# Mutating a minibinder against a Streptomyces STAS domain

The site on this STAS domain-containing protein from Streptomyces is a largely helical surface where nonpolar and aromatic side chains lie close beside arginines. A binder has to cover the greasy parts while leaving the charged groups either in water or paired with a partner.

Target sequence: MEATHARTAQEAVVTLDPHRSTQNAPVWIAEAGGRHAVLAFSGTLDSDALQVLEELLMDPRLREPTDWTLEMSGLENIDLASAYALMRAVTRAPKPVSLTVRGARPAVHRVLRQAGLDTVVTYAE

Starting minibinder, 87 residues: MDEYEKKLKEEALEIGKKLAEEKIGEEVEEEEIEVDSITRNGYLIVFITIRKRRGDKNLYIYILFIIKKKKKKNKIKRFLLQIVLRR

Folding the sequences together gives this model.
Amino acid sequence: MEATHARTAQEAVVTLDPHRSTQNAPVWIAEAGGRHAVLAFSGTLDSDALQVLEELLMDPRLREPTDWTLEMSGLENIDLASAYALMRAVTRAPKPVSLTVRGARPAVHRVLRQAGLDTVVTYAE
Amino acid sequence: MDEYEKKLKEEALEIGKKLAEEKIGEEVEEEEIEVDSITRNGYLIVFITIRKRRGDKNLYIYILFIIKKKKKKNKIKRFLLQIVLRR
Repeated sequence: MEATHARTAQEAVVTLDPHRSTQNAPVWIAEAGGRHAVLAFSGTLDSDALQVLEELLMDPRLREPTDWTLEMSGLENIDLASAYALMRAVTRAPKPVSLTVRGARPAVHRVLRQAGLDTVVTYAE
Repeated sequence: MDEYEKKLKEEALEIGKKLAEEKIGEEVEEEEIEVDSITRNGYLIVFITIRKRRGDKNLYIYILFIIKKKKKKNKIKRFLLQIVLRR
């Protein structure tokens, strides 16, 4: 008869990351399947949102799609550091990305152009 | 990357480093610098990230050069510098 060590009911593993999974994130993946990914934006992308953006841009769901849409109709403002992160992610993608920007207001368009997105856009008409 | 583009990248890095040092009033060490580049559509694009520790946070300096390559001379078409204090 072999003595059984205390094996207890499995303890609850609490994953406390409410900031990671909260609604109202300034950017999220709205769609990612096959060849197409949609990144949706809302509110203001400033330095406080930069880490969220950088983590999203490393999401494995973005590795395969070669057609990215940036849905920016809900985006009021973006700072240069966030535009830099977008530019770097698109530039470093393993395959050339066809980038489409939808709904960006004039102020947002100006920042994206300053960050050079116009040099890497592939229009998919 | 050809030898000419490597030279342009090195020049951009030196310019970016000096600008960052002027802006923050401190020297930047090689270990604090990350540089990448890519060529697309006749542009050389150089990304420079400088990280300086500030207690429990870091000062990040993001520098972007967008260089239009031309036969006789190259022109910096766009230059960005942004400084962010972040974790």

Every structure here is a computed model, and every verdict on binding is a prediction rather than a measurement.

The starting binder presents a four-stranded sheet. On strand 1, E34 and D36 pair with target R88 and R92. Strands 2 and 3 cover target Y84, M87 and T91, and strand 4 runs from a salt bridge with target D118 to another with target E54. Each round mutates the current lead, initially this design, and is compared with it.

Round 1. I66M, on strand 3, scores level with the starting design and is not kept. The isoleucine only grazes target Q114, A115, G116 and T119, whereas methionine settles against G116 and T119. Binder L64 meanwhile loses target A115, so one nonpolar contact may simply be traded for another.

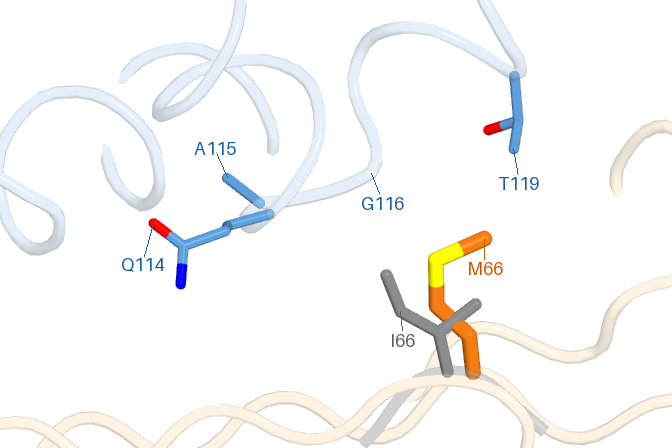
I66M near target Q114, A115, G116 and T119, with the old side chain in gray, the new one in orange and target residues in blue. Only one of the repeated predictions is pictured each time, with dashes for its possible hydrogen bonds; the text follows the consensus of the predictions, so the two can differ.

Round 2. F47T, on strand 2, is predicted to bind better and becomes the current lead. Phenylalanine lies across target Y84, M87, R88 and T91; threonine just brushes T91 and R92. The binder repositions, with its T49 hydrogen-bonding to target R92 and its Y62 meeting target R88, while the salt bridge from binder E34 is lost. Since threonine touches so little, the gain presumably comes from the new arrangement.

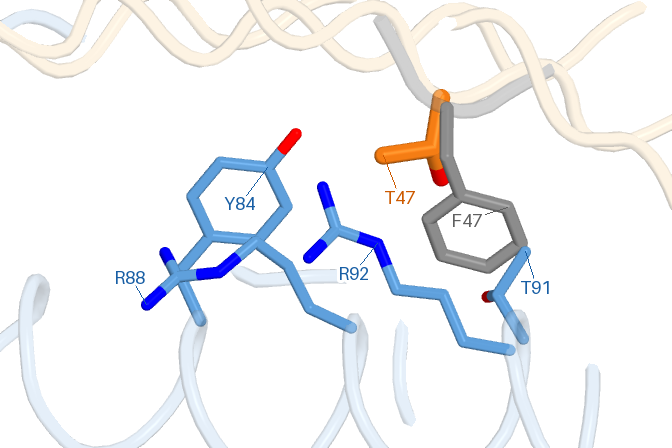
F47T with target Y84, R88, T91 and R92, the old binder laid onto the new pose.

Round 3. T47W scores far below the current lead. In place of threonine's light touch on target T91 and R92, the calculation finds no reliable placement for the binder. The indole may be too large to fit between sheet and helix. T47 stays.

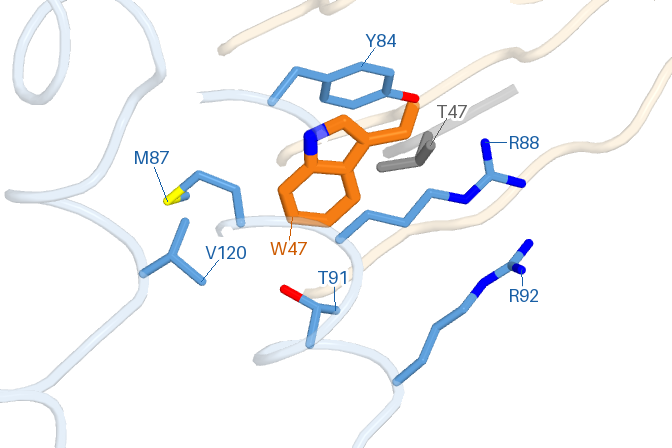
T47W among target Y84, M87, R88, T91 and R92.

Round 4. I66M/L85R is disfavored by the calculation and dropped. M66 adds target G116 to the existing T119 contact. In this pose, binder position 85 on strand 4 makes backbone hydrogen bonds with target V14 and L16; arginine keeps them and also rests on T15. Binder T49 and L64, however, lose hydrogen bonds to target R92 and Y84. I66M was neutral earlier, which casts suspicion on L85R, but that was in a different lead.

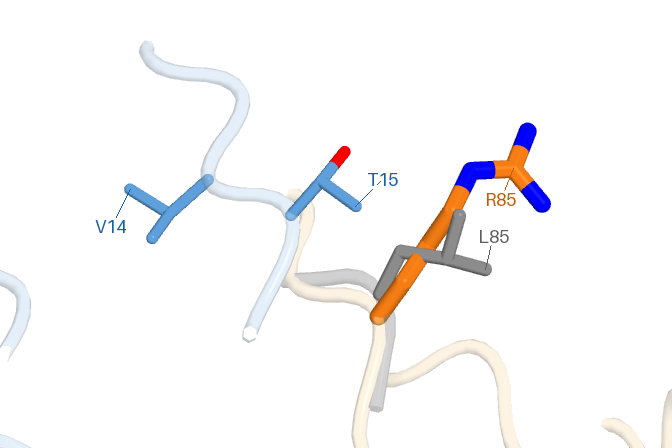
L85R beside target V14 and T15.

Round 5. With E11M/Y62I, the modelled interaction gets much weaker, and neither mutation is kept. E11, on the binder's first helix, hydrogen-bonds to the backbone of target M1, a contact that methionine does not replace. On strand 3, I62 still meets target R88 as tyrosine does, but binder F79 loses its backbone pairing with target T8. The cost cannot be divided between the two mutations.

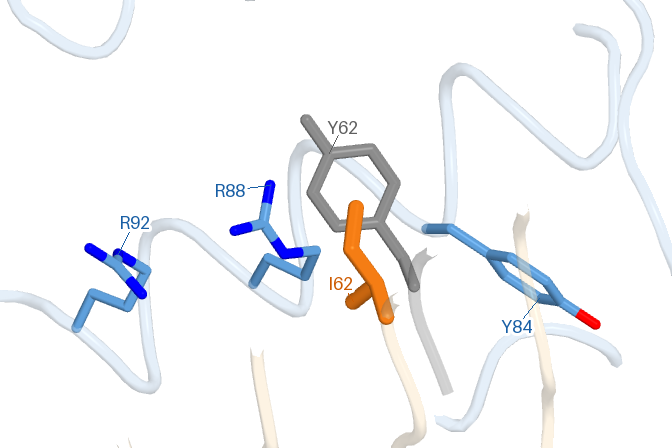
Y62I near target Y84, R88 and R92.

Round 6. F79L/I83V, both on strand 4, scores far above the current lead and replaces it. F79 and I83 pair through their backbones with the target's N-terminal segment, at T8, Q10, A12 and V14; neither replacement keeps a lasting contact. The binder moves, its E34 regains target R88, and its D36 and T47 come against target T91 and Y84. The pair may work by discouraging a competing arrangement in favor of the helical face, though neither mutation is tested alone.

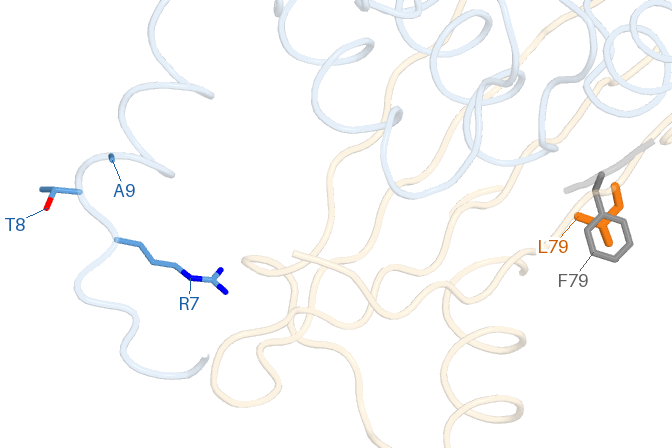
F79L near target R7, T8 and A9.

Round 7. L64A, on strand 3, is predicted to bind worse, so leucine remains. It spans target Y84 and A115, while alanine scarcely reaches Y84, and binder I66 also loses target T119. The methyl group probably leaves this nonpolar patch underfilled, and a new backbone hydrogen bond from binder I63 to target Y84 does not compensate.

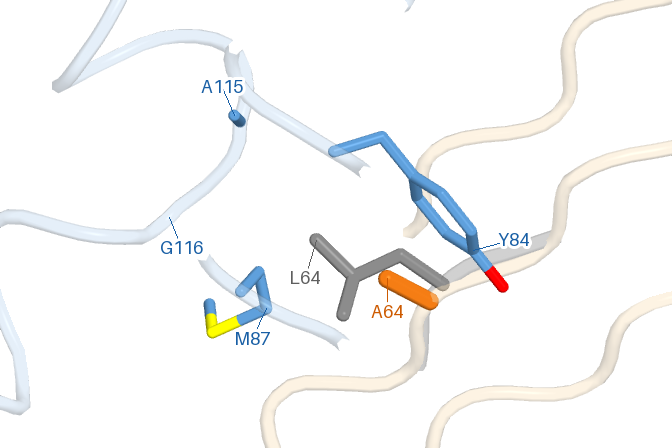
L64A with target Y84, M87, A115 and G116.

Round 8. Y62F scores below the current lead and is set aside. The ring still lies against target A81 and Y84, and now reaches L50 too. Only a hydroxyl is removed, and it has no evident hydrogen bond to the target, so the contacts do not explain the drop.

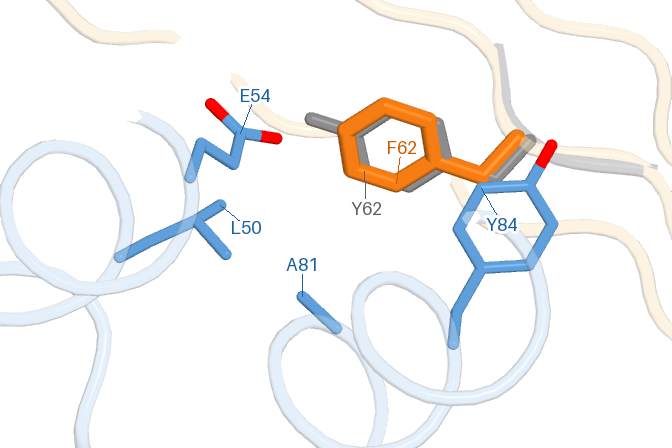
Y62F among target L50, E54, A81 and Y84.

Round 9. V84K/R86H, on strand 4, is strongly disfavored by the calculation and discarded. Binder K84 makes fuller contact with target A81 than valine does. H86 retains arginine's contact with target L50 but loses the salt bridge to target E54, as expected of a shorter, mostly neutral side chain. That loss is a plausible cause, although placing lysine's charge by a nonpolar surface could also contribute.

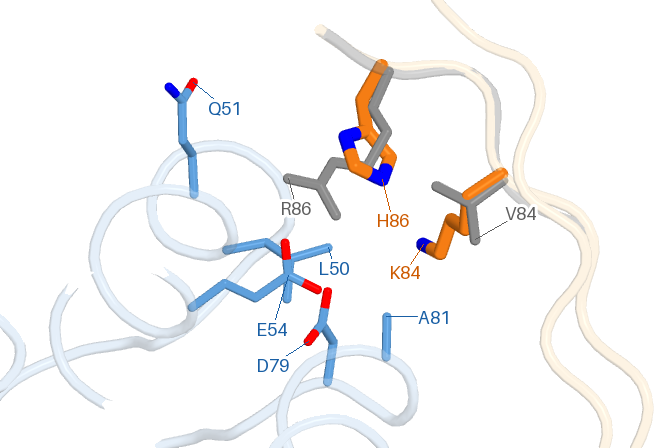
V84K/R86H near target L50, Q51, E54 and A81.

Round 10. Y62E is predicted to bind much worse, and tyrosine stays. Glutamate keeps contact with target Y84 but gives up A81. The binder shifts, breaking the salt bridge from its D36 to target R92 and the hydrogen bond from its Q82 to the backbone of target A81. A carboxylate likely suits this nonpolar spot poorly, though round 8 shows that a ring alone does not match tyrosine either.

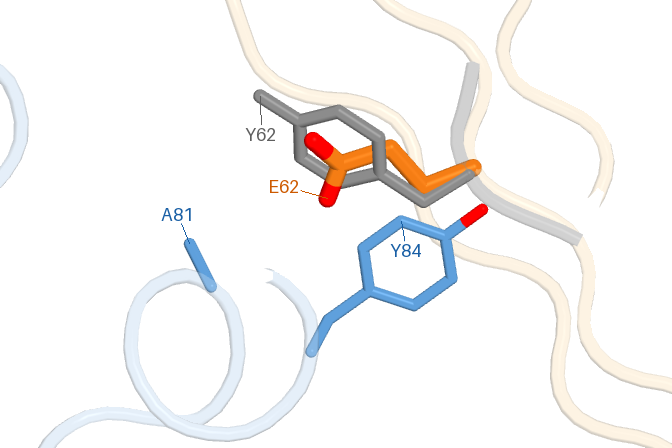
Y62E with target A81 and Y84, the old binder laid onto the new pose.

Round 11. T47V/I48S, on strand 2, scores well below the current lead and is not adopted. T47 touches target Y84 and hydrogen-bonds to T91; valine, with no hydroxyl, lies against R88 and T91. Position 48 loses its backbone hydrogen bond to target Y84, and in the altered pose binder T49 loses its bonds to target Y84 and R88. Serine may support the strand less well than isoleucine, but the two effects are not separated.

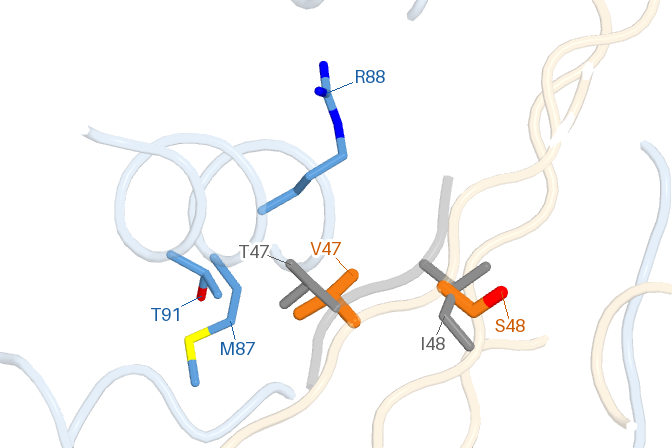
T47V/I48S near target M87, R88 and T91, the old binder laid onto the new pose.

Round 12. T49S/R78L makes the modelled interaction far weaker and is rejected. S49 preserves the hydrogen bonds to target Y84 and R88 but no longer nestles against R88. On strand 4, R78 donates hydrogen bonds to the backbone of target R113 and Q114, which leucine cannot do. The binder moves, and its I66 leaves target G116 and T119. Losing the arginine looks the larger chemical change, but its role is not isolated.

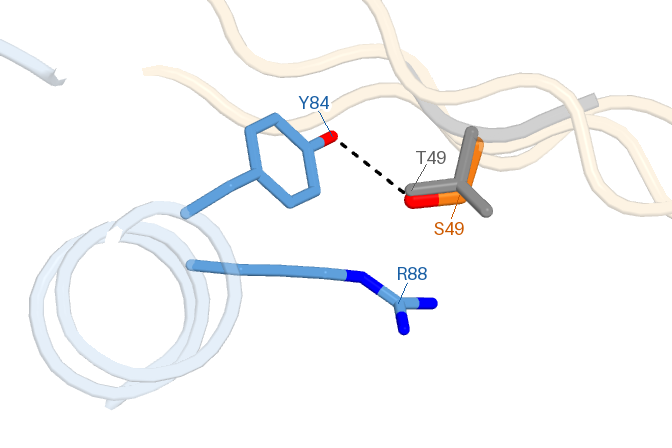
T49S beside target Y84 and R88.

Round 13. I66L leaves predicted binding essentially unchanged, so isoleucine is retained. Leucine keeps the contact with target T119 and lets go of G116. Together with round 1, this suggests that the position accepts several medium-sized nonpolar side chains.

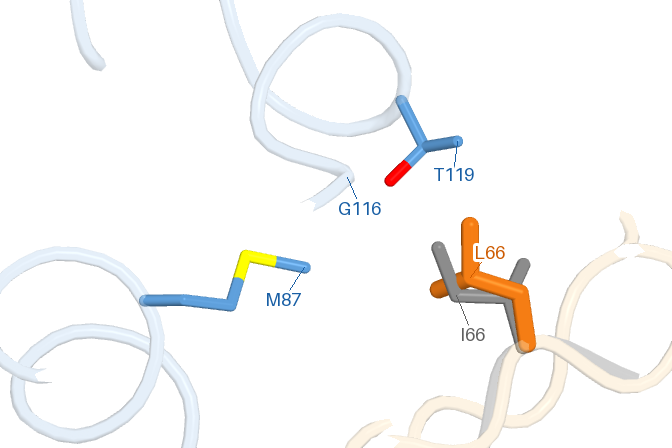
I66L near target M87, G116 and T119.

Round 14. E34Q, on strand 1, scores far below the current lead and is not carried forward. Glutamate forms salt bridges with target R88 and R92, whereas glutamine merely rests against R92. Binder T47, I48 and T49 also lose their contacts with target Y84. Because the two side chains are nearly the same shape, the negative charge is very likely what matters.

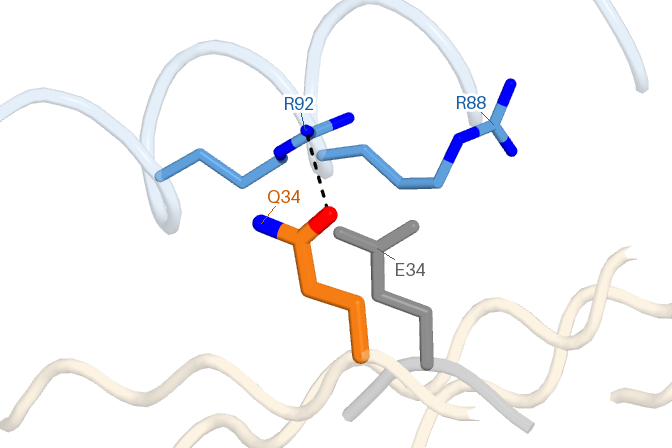
E34Q facing target R88 and R92.

Round 15. T47L is neither favored nor disfavored by the calculation, and threonine stays. Leucine gives up the hydrogen bond to target T91 but covers Y84, M87, R88 and T91. Binder D36 gains a salt bridge to target R88 as binder T49 loses its hydrogen bond there. The threonine hydroxyl therefore seems dispensable, and wider coverage brings no net gain.

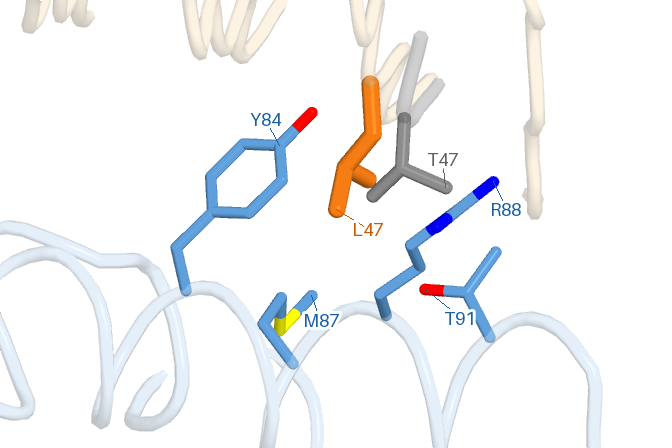
T47L among target Y84, M87, R88 and T91.

Round 16. With D36L, on strand 1, predicted binding is much worse, and aspartate is kept. It touches target T91 and forms a salt bridge with R92; leucine only leans on R92. The binder is displaced, its E34 parts from target R88, and its T47 and I48 lose target Y84. As in round 14, removing an acid opposite the arginines appears to unsettle the center of the interface.

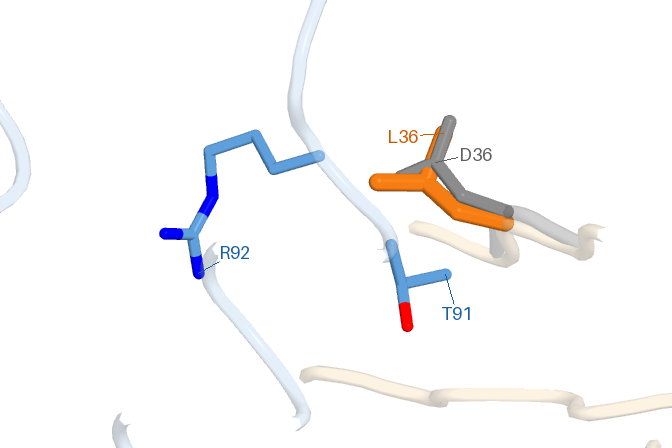
D36L with target T91 and R92, the old binder laid onto the new pose.

Round 17. R40F, also on strand 1, is heavily disfavored by the calculation and dropped. Arginine lies along target V120 and hydrogen-bonds to the backbone of V97. Phenylalanine contacts T119 and V120 but has no donor to offer. Binder N41 loses its bond to the target T119 backbone, and binder L64 loses target Y84 and A115. This edge seems to need polar anchoring more than added nonpolar surface.

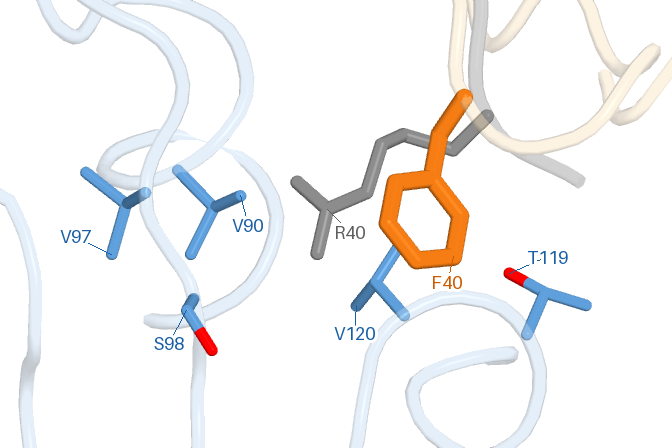
R40F near target V90, V97, T119 and V120.

Round 18. I38M, on strand 1, scores above the current lead and takes its place. Isoleucine contacts target T91, and the longer, flexible methionine reaches V90 as well. Binder D36 adds a salt bridge to target R88, although binder T47 loses its hydrogen bond to target T91 and binder L64 loses target Y84. The extra nonpolar reach and ion pair plausibly outweigh those losses.

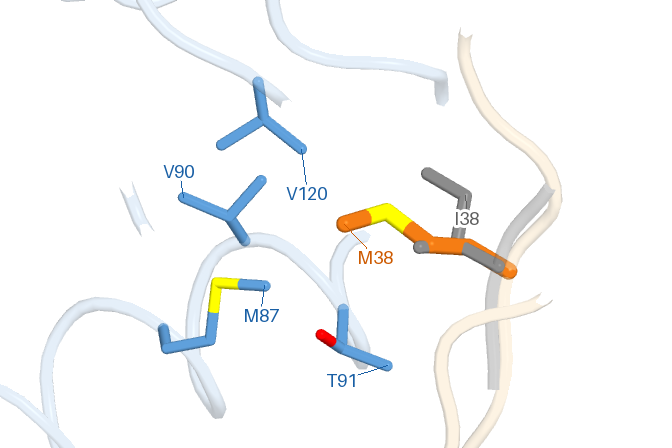
I38M among target M87, V90, T91 and V120.

Round 19. Under S37A/T47F, the modelled interaction gets much weaker, and the current lead stands. Binder S37 skims target T91, and alanine makes no lasting contact. F47 adds target M87 to threonine's contacts, but the binder shifts, its M38 loses target V90 and its D36 loses target R88. Crowding by the ring would fit rounds 2 and 3, although S37A may share the blame.

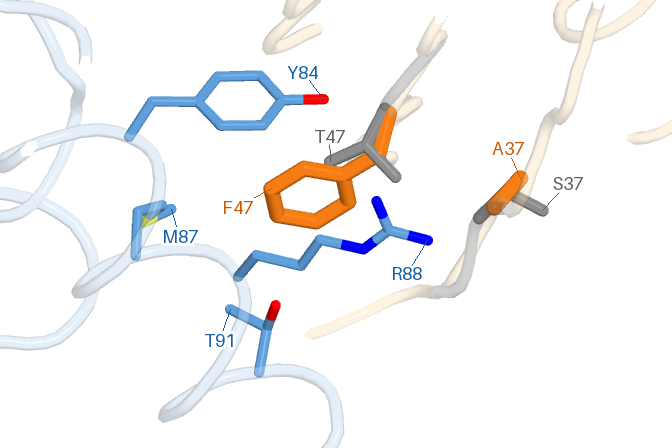
S37A/T47F near target Y84, M87, R88 and T91, the old binder laid onto the new pose.

The best design overall is the lead from round 18, carrying I38M/F47T/F79L/I83V. It is predicted to bind far better than the starting design, and its interface is modelled with confidence.

Final sequence: MDEYEKKLKEEALEIGKKLAEEKIGEEVEEEEIEVDSMTRNGYLIVTITIRKRRGDKNLYIYILFIIKKKKKKNKIKRLLLQVVLRR

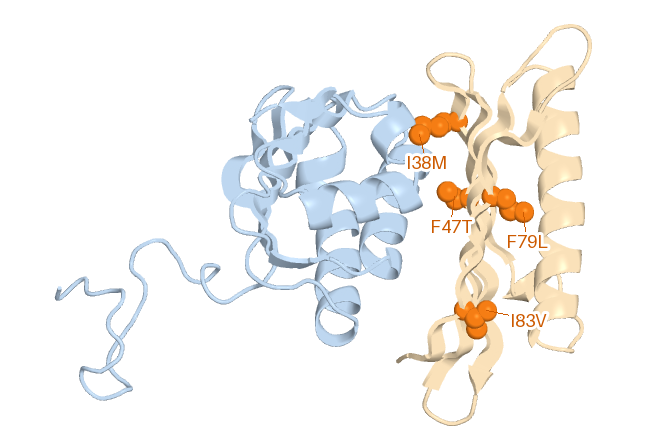
The final complex, with the target in pale blue, the binder in pale orange and side chains that differ from the start as orange spheres.

Against this target, the predictions favor acids at binder positions 34 and 36, facing target R88 and R92; neutralizing either is very costly. Across target Y84, M87, V90 and T91, they favor a modest side chain at binder 47, either threonine or leucine, with methionine at 38, tyrosine at 62 and leucine at 64. Binder T49 supplies hydrogen bonds to target Y84 and R88, while position 66 tolerates isoleucine, leucine or methionine beside target T119.

At the edges, the predictions favor arginines with specific partners: binder R40 with the backbone of target V97, R78 with target D118 and the R113 backbone, and R86 with target E54. The last two are supported only by double mutations, as is the L79/V83 pair, which makes no lasting contact but accompanies the loss of strand pairing with the target's N-terminal segment. The calculations argue against bulky aromatics at binder 47, a carboxylate at 62, alanine at 64, and giving up a salt bridge or polar anchor for nonpolar contact.